Student: The target is a GIY-YIG domain-containing protein from candidate-phyla bacteria.

Target sequence: MPSSELSVVFGYVYPLHSLANGSLYVGFTHNLKKRIAEHNKGLNRATQAYLPWELIYYEAHRNEVDARRREKYLKTTPGGRALKNMLREQFVDSHDLNHRKSTTGYA

Starting minibinder: MDKLRFSFFFNPKTKIFKVKAVFTGKDEKEKEIEVEETDPKEFAKVLKKILKAVFPDKSALKERRELIKALKDIYPEEVIEELEKE

In silico complex, binder last:
């Protein structure tokens, strides 16, 4: 282990949202800070064309198999749709002047 | 297999902070904690309690420290500073 003490504990699954065209990119990494910096510097071919990208959500998984399964699912069409739906529910558009939504039921 | 998963969310436009933790307890049952706050200090206090519940042993300080570093990528310094207080 060149730079760590066997403390690669988490696999991170992270969707990025493009502010340029609204698309989602789903990535996996053991070093979230380094990978996000690479994207922001335009060093990833998959994301360099639609900078800037924002990170508002990520998952930290101790179990690598679970993390890889999650990444694979989110890269599918139904997984990507589920991710967009989840993130849409967590966004509040400030120009609508909404009261905080009350959840009357639970799914 | 022991499960441990976190979901971390912060919307800087609405100032909504969310965390969800899913982990295997000592009874081998899956446990889930989910919290939403809009005040960064209150969120950090609740998140600190969640991290202590998930990592109860001092031997897990490295795991907690690694996770806090990753939180800097999404949460403002105000949250991080409160998390690092002891």
């Amino acid at each position: 282990m060149p730079s760590s003490e066997l403390s690669v504990v988490f696999g991170y699954v992270y969707p990025l949202h493009s502010l340029a065209n609204g698309s989602l990119y789903v990535g996996f990494t053991h070093n979230l800070k380094k990978r996000i910096a690479e994207h922001n510097k335009g060093l990833n071919r998959a994301t360099q064309a639609y900078l800037p990208w924002e990170l508002i959500y990520y998952e930290a998984h101790r179990n690598e198999v679970d993390a890889r399964r999650r990444e694979k699912y989110l890269k599918t069409t139904p997984g990507g749709r589920a991710l967009k739906n989840m993130l849409r529910e967590q966004f509040v558009d400030s120009h609508d002047l909404n009261h905080r939504k009350s959840t009357t039921g639970y799914a | 297999m022991d499960k441990l998963r976190f979901s971390f969310f912060f919307n800087p436009k609405t100032k909504i902070f969310k965390v969800k933790a899913v982990f295997t307890g000592k009874d081998e049952k899956e446990k889930e904690i989910e919290v939403e706050e809009t005040d960064p200090k209150e969120f950090a206090k609740v998140l600190k309690k969640i991290l202590k519940a998930v990592f109860p042993d001092k031997s897990a300080l490295k795991e907690r420290r690694e996770l806090i570093k990753a939180l800097k990528d999404i949460y403002p310094e105000e949250v991080i500073e409160e998390l690092e207080k002891e």

All structures and effects here come from a prediction model, so real binding may differ.

What does p.Phe6Trp do in the binder's first strand?

Tutor: The modelled interaction gets weaker. Like phenylalanine, tryptophan rests against target Phe10 and keeps the backbone hydrogen bond with target Ala60. Elsewhere, binder Lys62 gains contact with target Leu6, while binder Leu4 loses its packing against target Arg62. The larger ring may disturb the neighbouring fit.

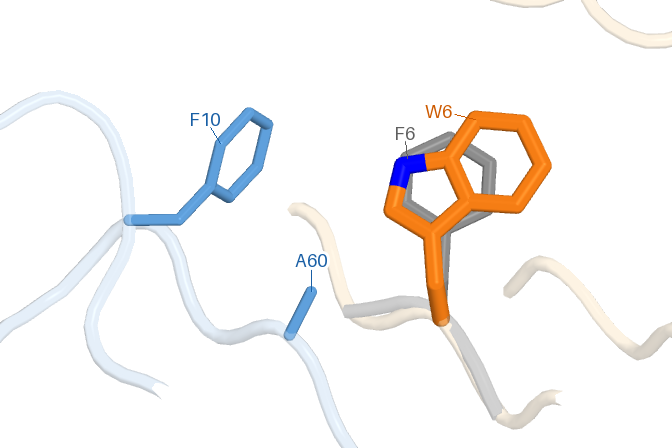
Position 6 in p.Phe6Trp, with the old side chain gray, the new one orange, and target Phe10 and Ala60 blue. Dashes in these pictures mark polar contacts in a single prediction; only those that persist from model to model count as bonds in the text.

Student: What about p.Leu67Trp in the second helix?

Tutor: Predicted affinity is much lower. Leucine sits against target Phe10, whereas with tryptophan the binder cannot be placed reliably. There is probably too little room for so large a ring.

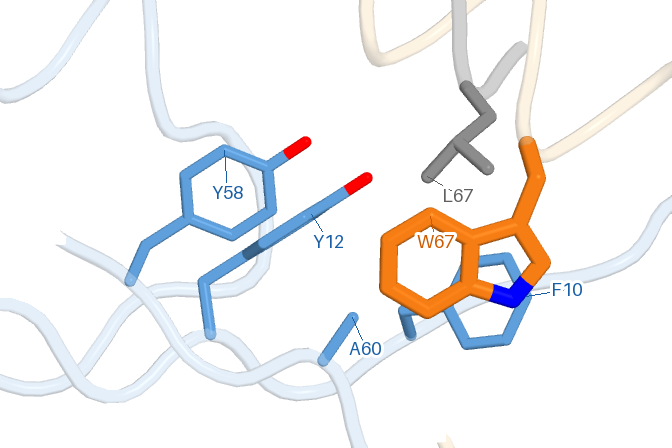
The p.Leu67Trp site with target Phe10, Tyr12, Tyr58 and Ala60.

Student: And p.Phe6Lys together with the loop substitution p.Pro12Val?

Tutor: The modelled interaction is far weaker, with no dependable binding arrangement. Binder Phe6 originally meets target Phe10, while Pro12 has no consistent partner. A charge beside that aromatic ring could be costly, but so could losing proline's rigidity.

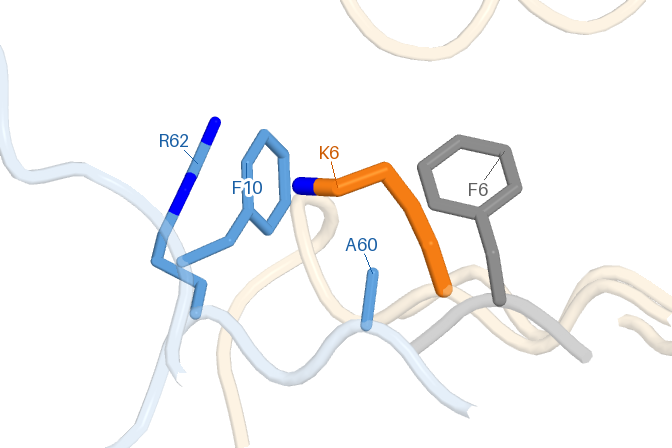
The p.Phe6Lys site, overlaid on the earlier design's pose, with target Phe10, Ala60 and Arg62.

Student: How does p.Thr14Ala, in a loop, fare with p.Glu66His in the second helix?

Tutor: Predicted affinity is about the same. Alanine loses threonine's contact with target Val92, and histidine, like glutamate, only grazes the region around target Val8, Val9 and Tyr12. Neither substitution is kept.

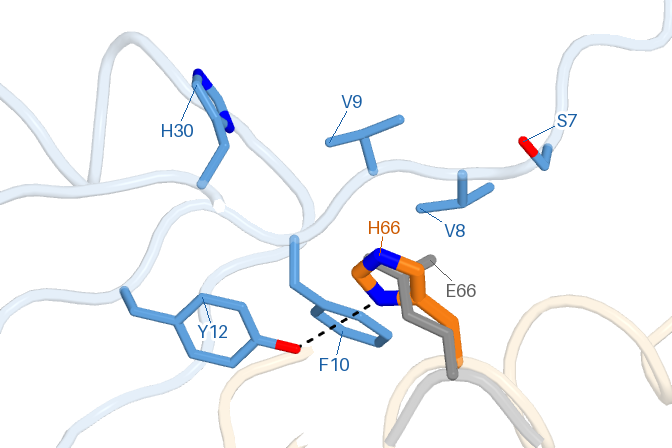
The p.Glu66His site with target Val8, Val9, Phe10 and Tyr12.

Student: What happens with p.Glu36Val, in the third strand, plus p.Glu66Lys?

Tutor: That pair greatly weakens the modelled interaction and leaves the binder's placement uncertain. Binder Glu36 has no stable target contact and Glu66 only faint ones, so lost packing explains little. The shift toward positive charge may matter.

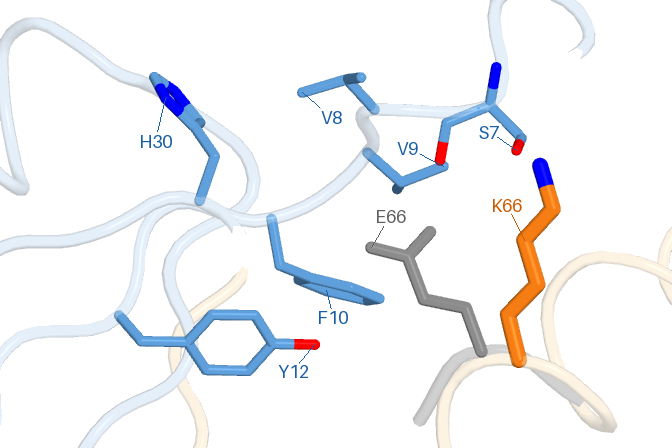
The p.Glu66Lys site, overlaid on the earlier design's pose, with target Val8, Val9, Phe10 and Tyr12.

Student: And p.Phe10Tyr in the binder's first strand, combined with p.Leu67Ile?

Tutor: There is little change in predicted affinity. Binder residue 10 still hydrogen-bonds to target Ile56 through their backbones, which needs no particular ring. Isoleucine preserves leucine's contact with target Phe10, and binder Glu66 now joins it there. The pair is not carried forward.

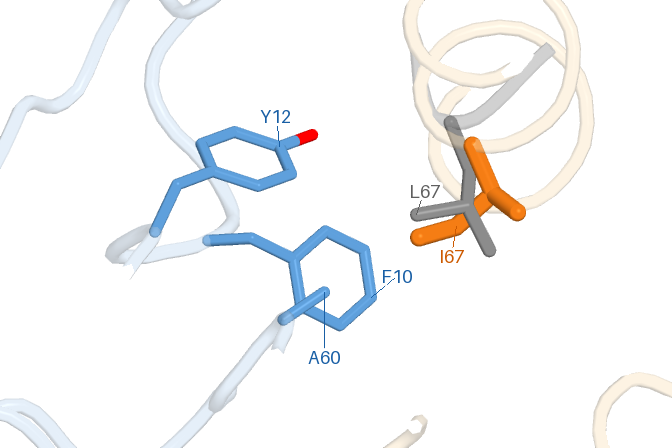
The p.Leu67Ile site with target Phe10, Tyr12 and Ala60.

Student: What does p.Glu36Met do?

Tutor: The modelled interaction is essentially unchanged. Neither side chain consistently reaches the target, so this negative charge seems dispensable. The starting sequence remains the best design so far.

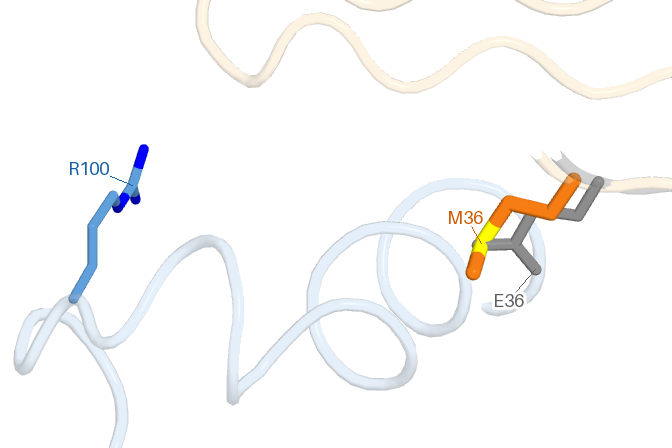
The p.Glu36Met site with target Arg100.

Student: How about p.Phe9Leu in the first strand?

Tutor: Predicted affinity is higher, making this variant the best design so far. Phenylalanine contacts target Ile56, Tyr57 and Gln90; leucine retains Tyr57 and Gln90 but loses Ile56. The contacts alone do not explain the gain, though a smaller hydrophobic side chain may settle more easily here.

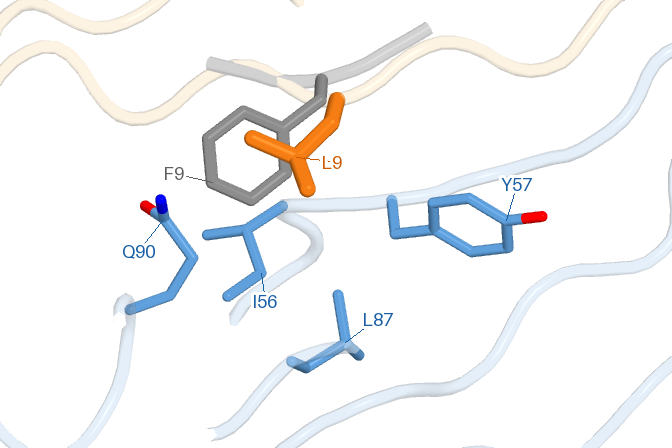
The p.Phe9Leu site with target Ile56, Tyr57, Leu87 and Gln90.

Student: With Leu9 in place, what do the neighbouring p.Phe6Leu and p.Ser7Lys do?

Tutor: They make the modelled interaction much weaker. Before the change, binder Phe6 lies against target Phe10 and binder Ser7 against target Tyr57; afterward, no reliable complex emerges. Losing the ring, crowding a small residue's site with lysine, or both could be responsible.

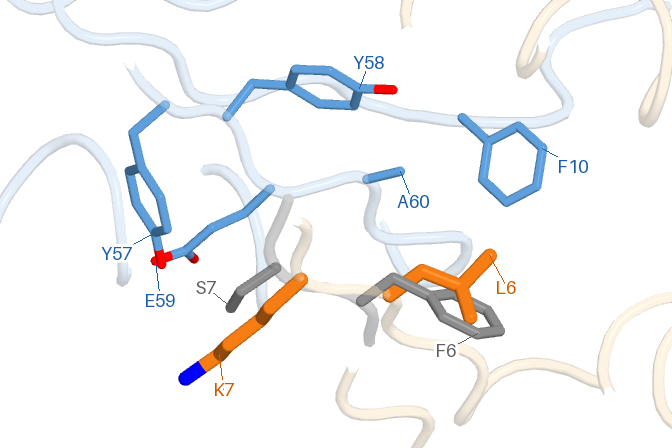
The p.Phe6Leu and p.Ser7Lys sites with target Phe10, Tyr57, Tyr58, Glu59 and Ala60.

Student: And p.Glu66Lys alone?

Tutor: Predicted affinity falls sharply. In the best design so far, Glu66 rests against target Val9, while lysine merely brushes target Val8 and Tyr12. Positive charge appears unwelcome here, which could also account for the earlier result with p.Glu36Val.

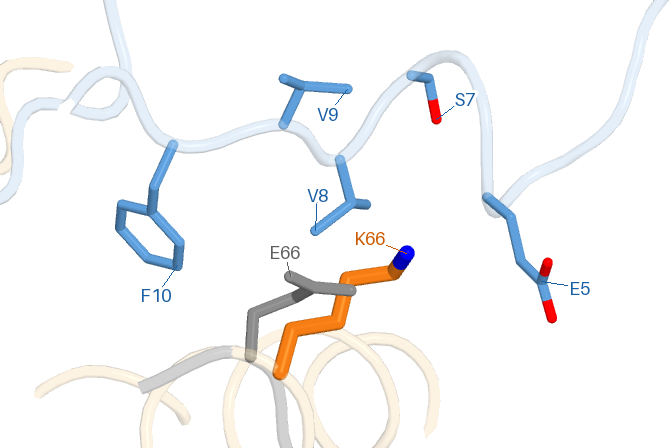
The p.Glu66Lys site with target Glu5, Ser7, Val8, Val9 and Phe10.

Student: What about p.Phe6Leu by itself?

Tutor: The modelled interaction weakens. The backbone hydrogen bond with target Ala60 survives, but contact with target Phe10 disappears. Since tryptophan also does worse, phenylalanine seems to offer a suitable size and shape. The drop is smaller than with p.Ser7Lys included, suggesting that lysine adds its own penalty.

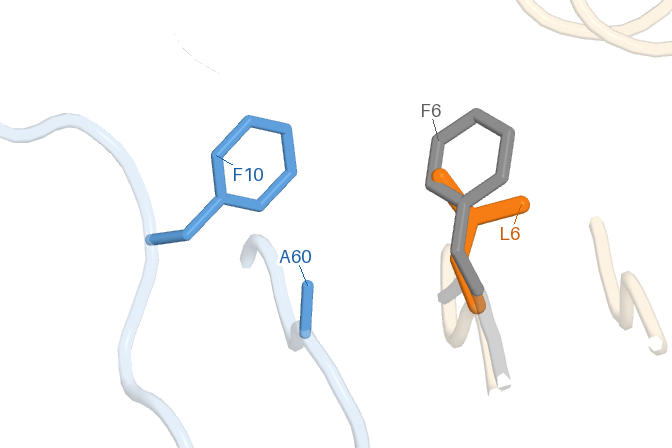
The p.Phe6Leu site with target Phe10 and Ala60.

Student: What comes of p.Arg5Glu in the first strand with p.Ala70Leu in the second helix?

Tutor: Predicted affinity is far lower, and the binder has no clear position on the target. Binder Arg5 otherwise lies against target His61, and Ala70 against target Tyr12. Charge reversal or extra bulk could be the cause; this variant cannot separate them.

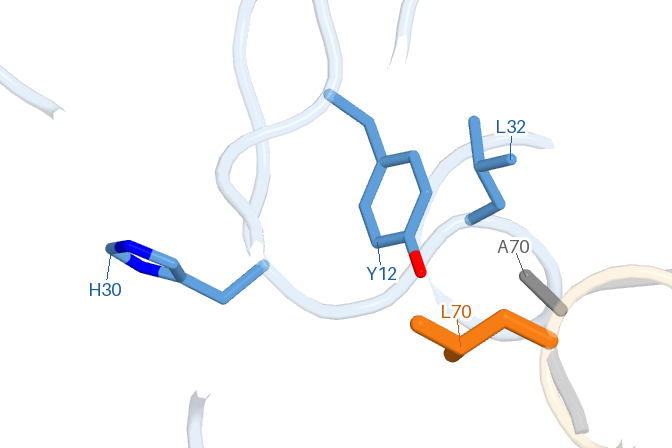
The p.Ala70Leu site, overlaid on the earlier design's pose, with target Tyr12, His30 and Leu32.

Student: And p.Leu67Ile with p.Ala70Ser?

Tutor: The modelled interaction gets stronger, and both join Leu9 in the best design so far. Ile67 maintains the contact with target Phe10, which binder Glu66 now also meets. Serine keeps alanine's contact with target Tyr12 and adds packing against target Tyr58, hydrogen-bonding to it through both backbone and side chain. A small hydroxyl group plausibly suits that tyrosine, although serine is never tested alone.

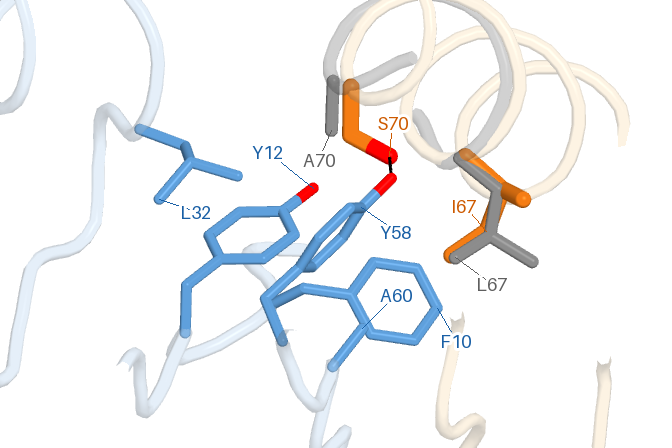
The p.Leu67Ile and p.Ala70Ser sites with target Phe10, Tyr12, Leu32, Tyr58 and Ala60.

Student: What does p.Lys62Pro do in the second helix?

Tutor: Predicted affinity stays about level. Lysine has no persistent target contact, proline only skims target Val8, and binder Ile74 gains contact with target Leu32. Proline often disrupts helices but appears tolerated here. It is not retained.

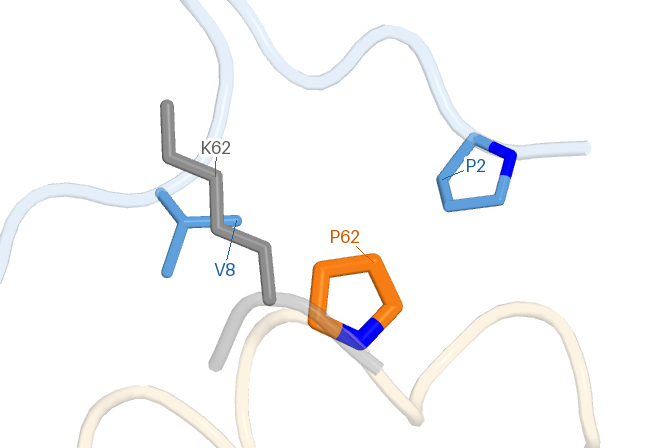
The p.Lys62Pro site with target Pro2 and Val8.

Student: How about p.Glu63Ile and p.Glu66Arg, along the same helix?

Tutor: The modelled interaction becomes much weaker. Isoleucine still touches target Phe10 but loses glutamate's salt bridge with target Arg62. Arg66 also keeps contact with Phe10, while lying against target Val8 and hydrogen-bonding to its backbone, and binder Leu71 gains packing against target Tyr58. Those additions apparently cannot offset the lost salt bridge, the positive charge at 66, or both.

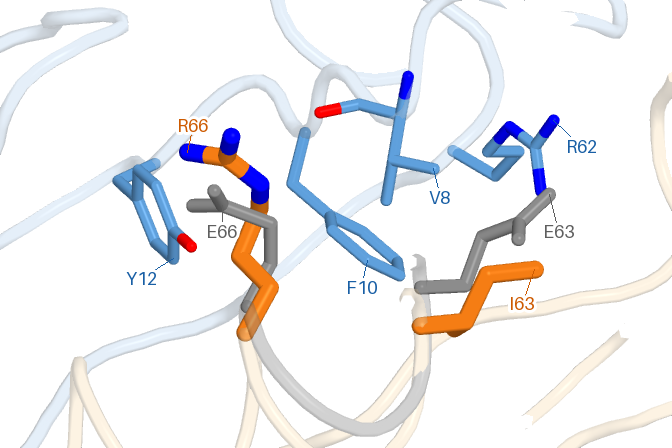
The p.Glu63Ile and p.Glu66Arg sites with target Val8, Phe10, Tyr12 and Arg62.

Student: And p.Asp73Val, farther along that helix?

Tutor: Predicted affinity rises, and the substitution is kept. Aspartate touches target Lys33 and forms a salt bridge with it. Valine gives up the bridge but nestles among target Leu32, Lys33, Ile36 and Leu55, a largely hydrophobic patch that probably suits it better. Binder Asp2 also gains a hydrogen bond from its backbone to target Arg62.

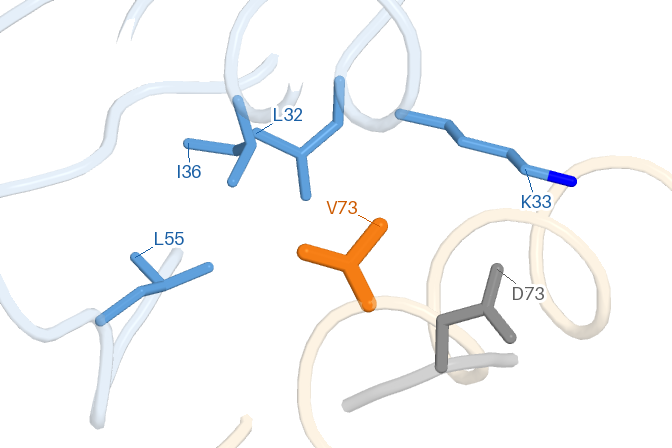
The p.Asp73Val site with target Leu32, Lys33, Ile36 and Leu55.

Student: Which design is best overall?

Tutor: The one carrying p.Phe9Leu, p.Leu67Ile, p.Ala70Ser and p.Asp73Val. Its predicted affinity is far higher than the starting design's, and its interface is modelled with confidence.

Final sequence: MDKLRFSFLFNPKTKIFKVKAVFTGKDEKEKEIEVEETDPKEFAKVLKKILKAVFPDKSALKERREIIKSLKVIYPEEVIEELEKE

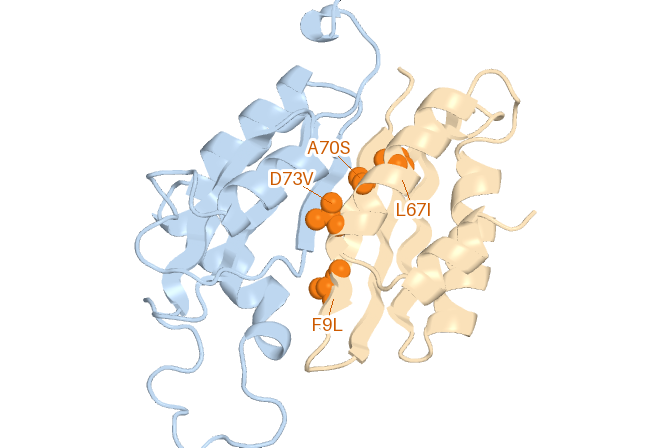
The whole final complex, with the target pale blue, the binder pale orange, and side chains that differ from the start as orange spheres.

Student: So what does this target want from a binder?

Tutor: The predictions favor a binder strand paired with the target's backbone, joining binder Leu4, Phe6, Phe8 and Phe10 to target Arg62, Ala60, Tyr58 and Ile56, respectively. On that strand, they prefer phenylalanine at 6 over leucine or tryptophan, and leucine over phenylalanine at 9, beside target Tyr57 and Gln90.

On the second helix, they favor leucine or isoleucine at 67 against target Phe10, a small residue at 70 near target Tyr12 and Tyr58, and valine at 73 in the patch around target Leu32, Ile36 and Leu55. Serine at 70 does best alongside Ile67. Glutamate stays at 66, and also at 63, where it pairs with target Arg62.

They argue against tryptophan at 67, lysine at 66 and probably lysine at 7. Lysine at 6, glutamate at 5, leucine at 70, isoleucine at 63 and arginine at 66 also deserve caution, though each appears only alongside another substitution.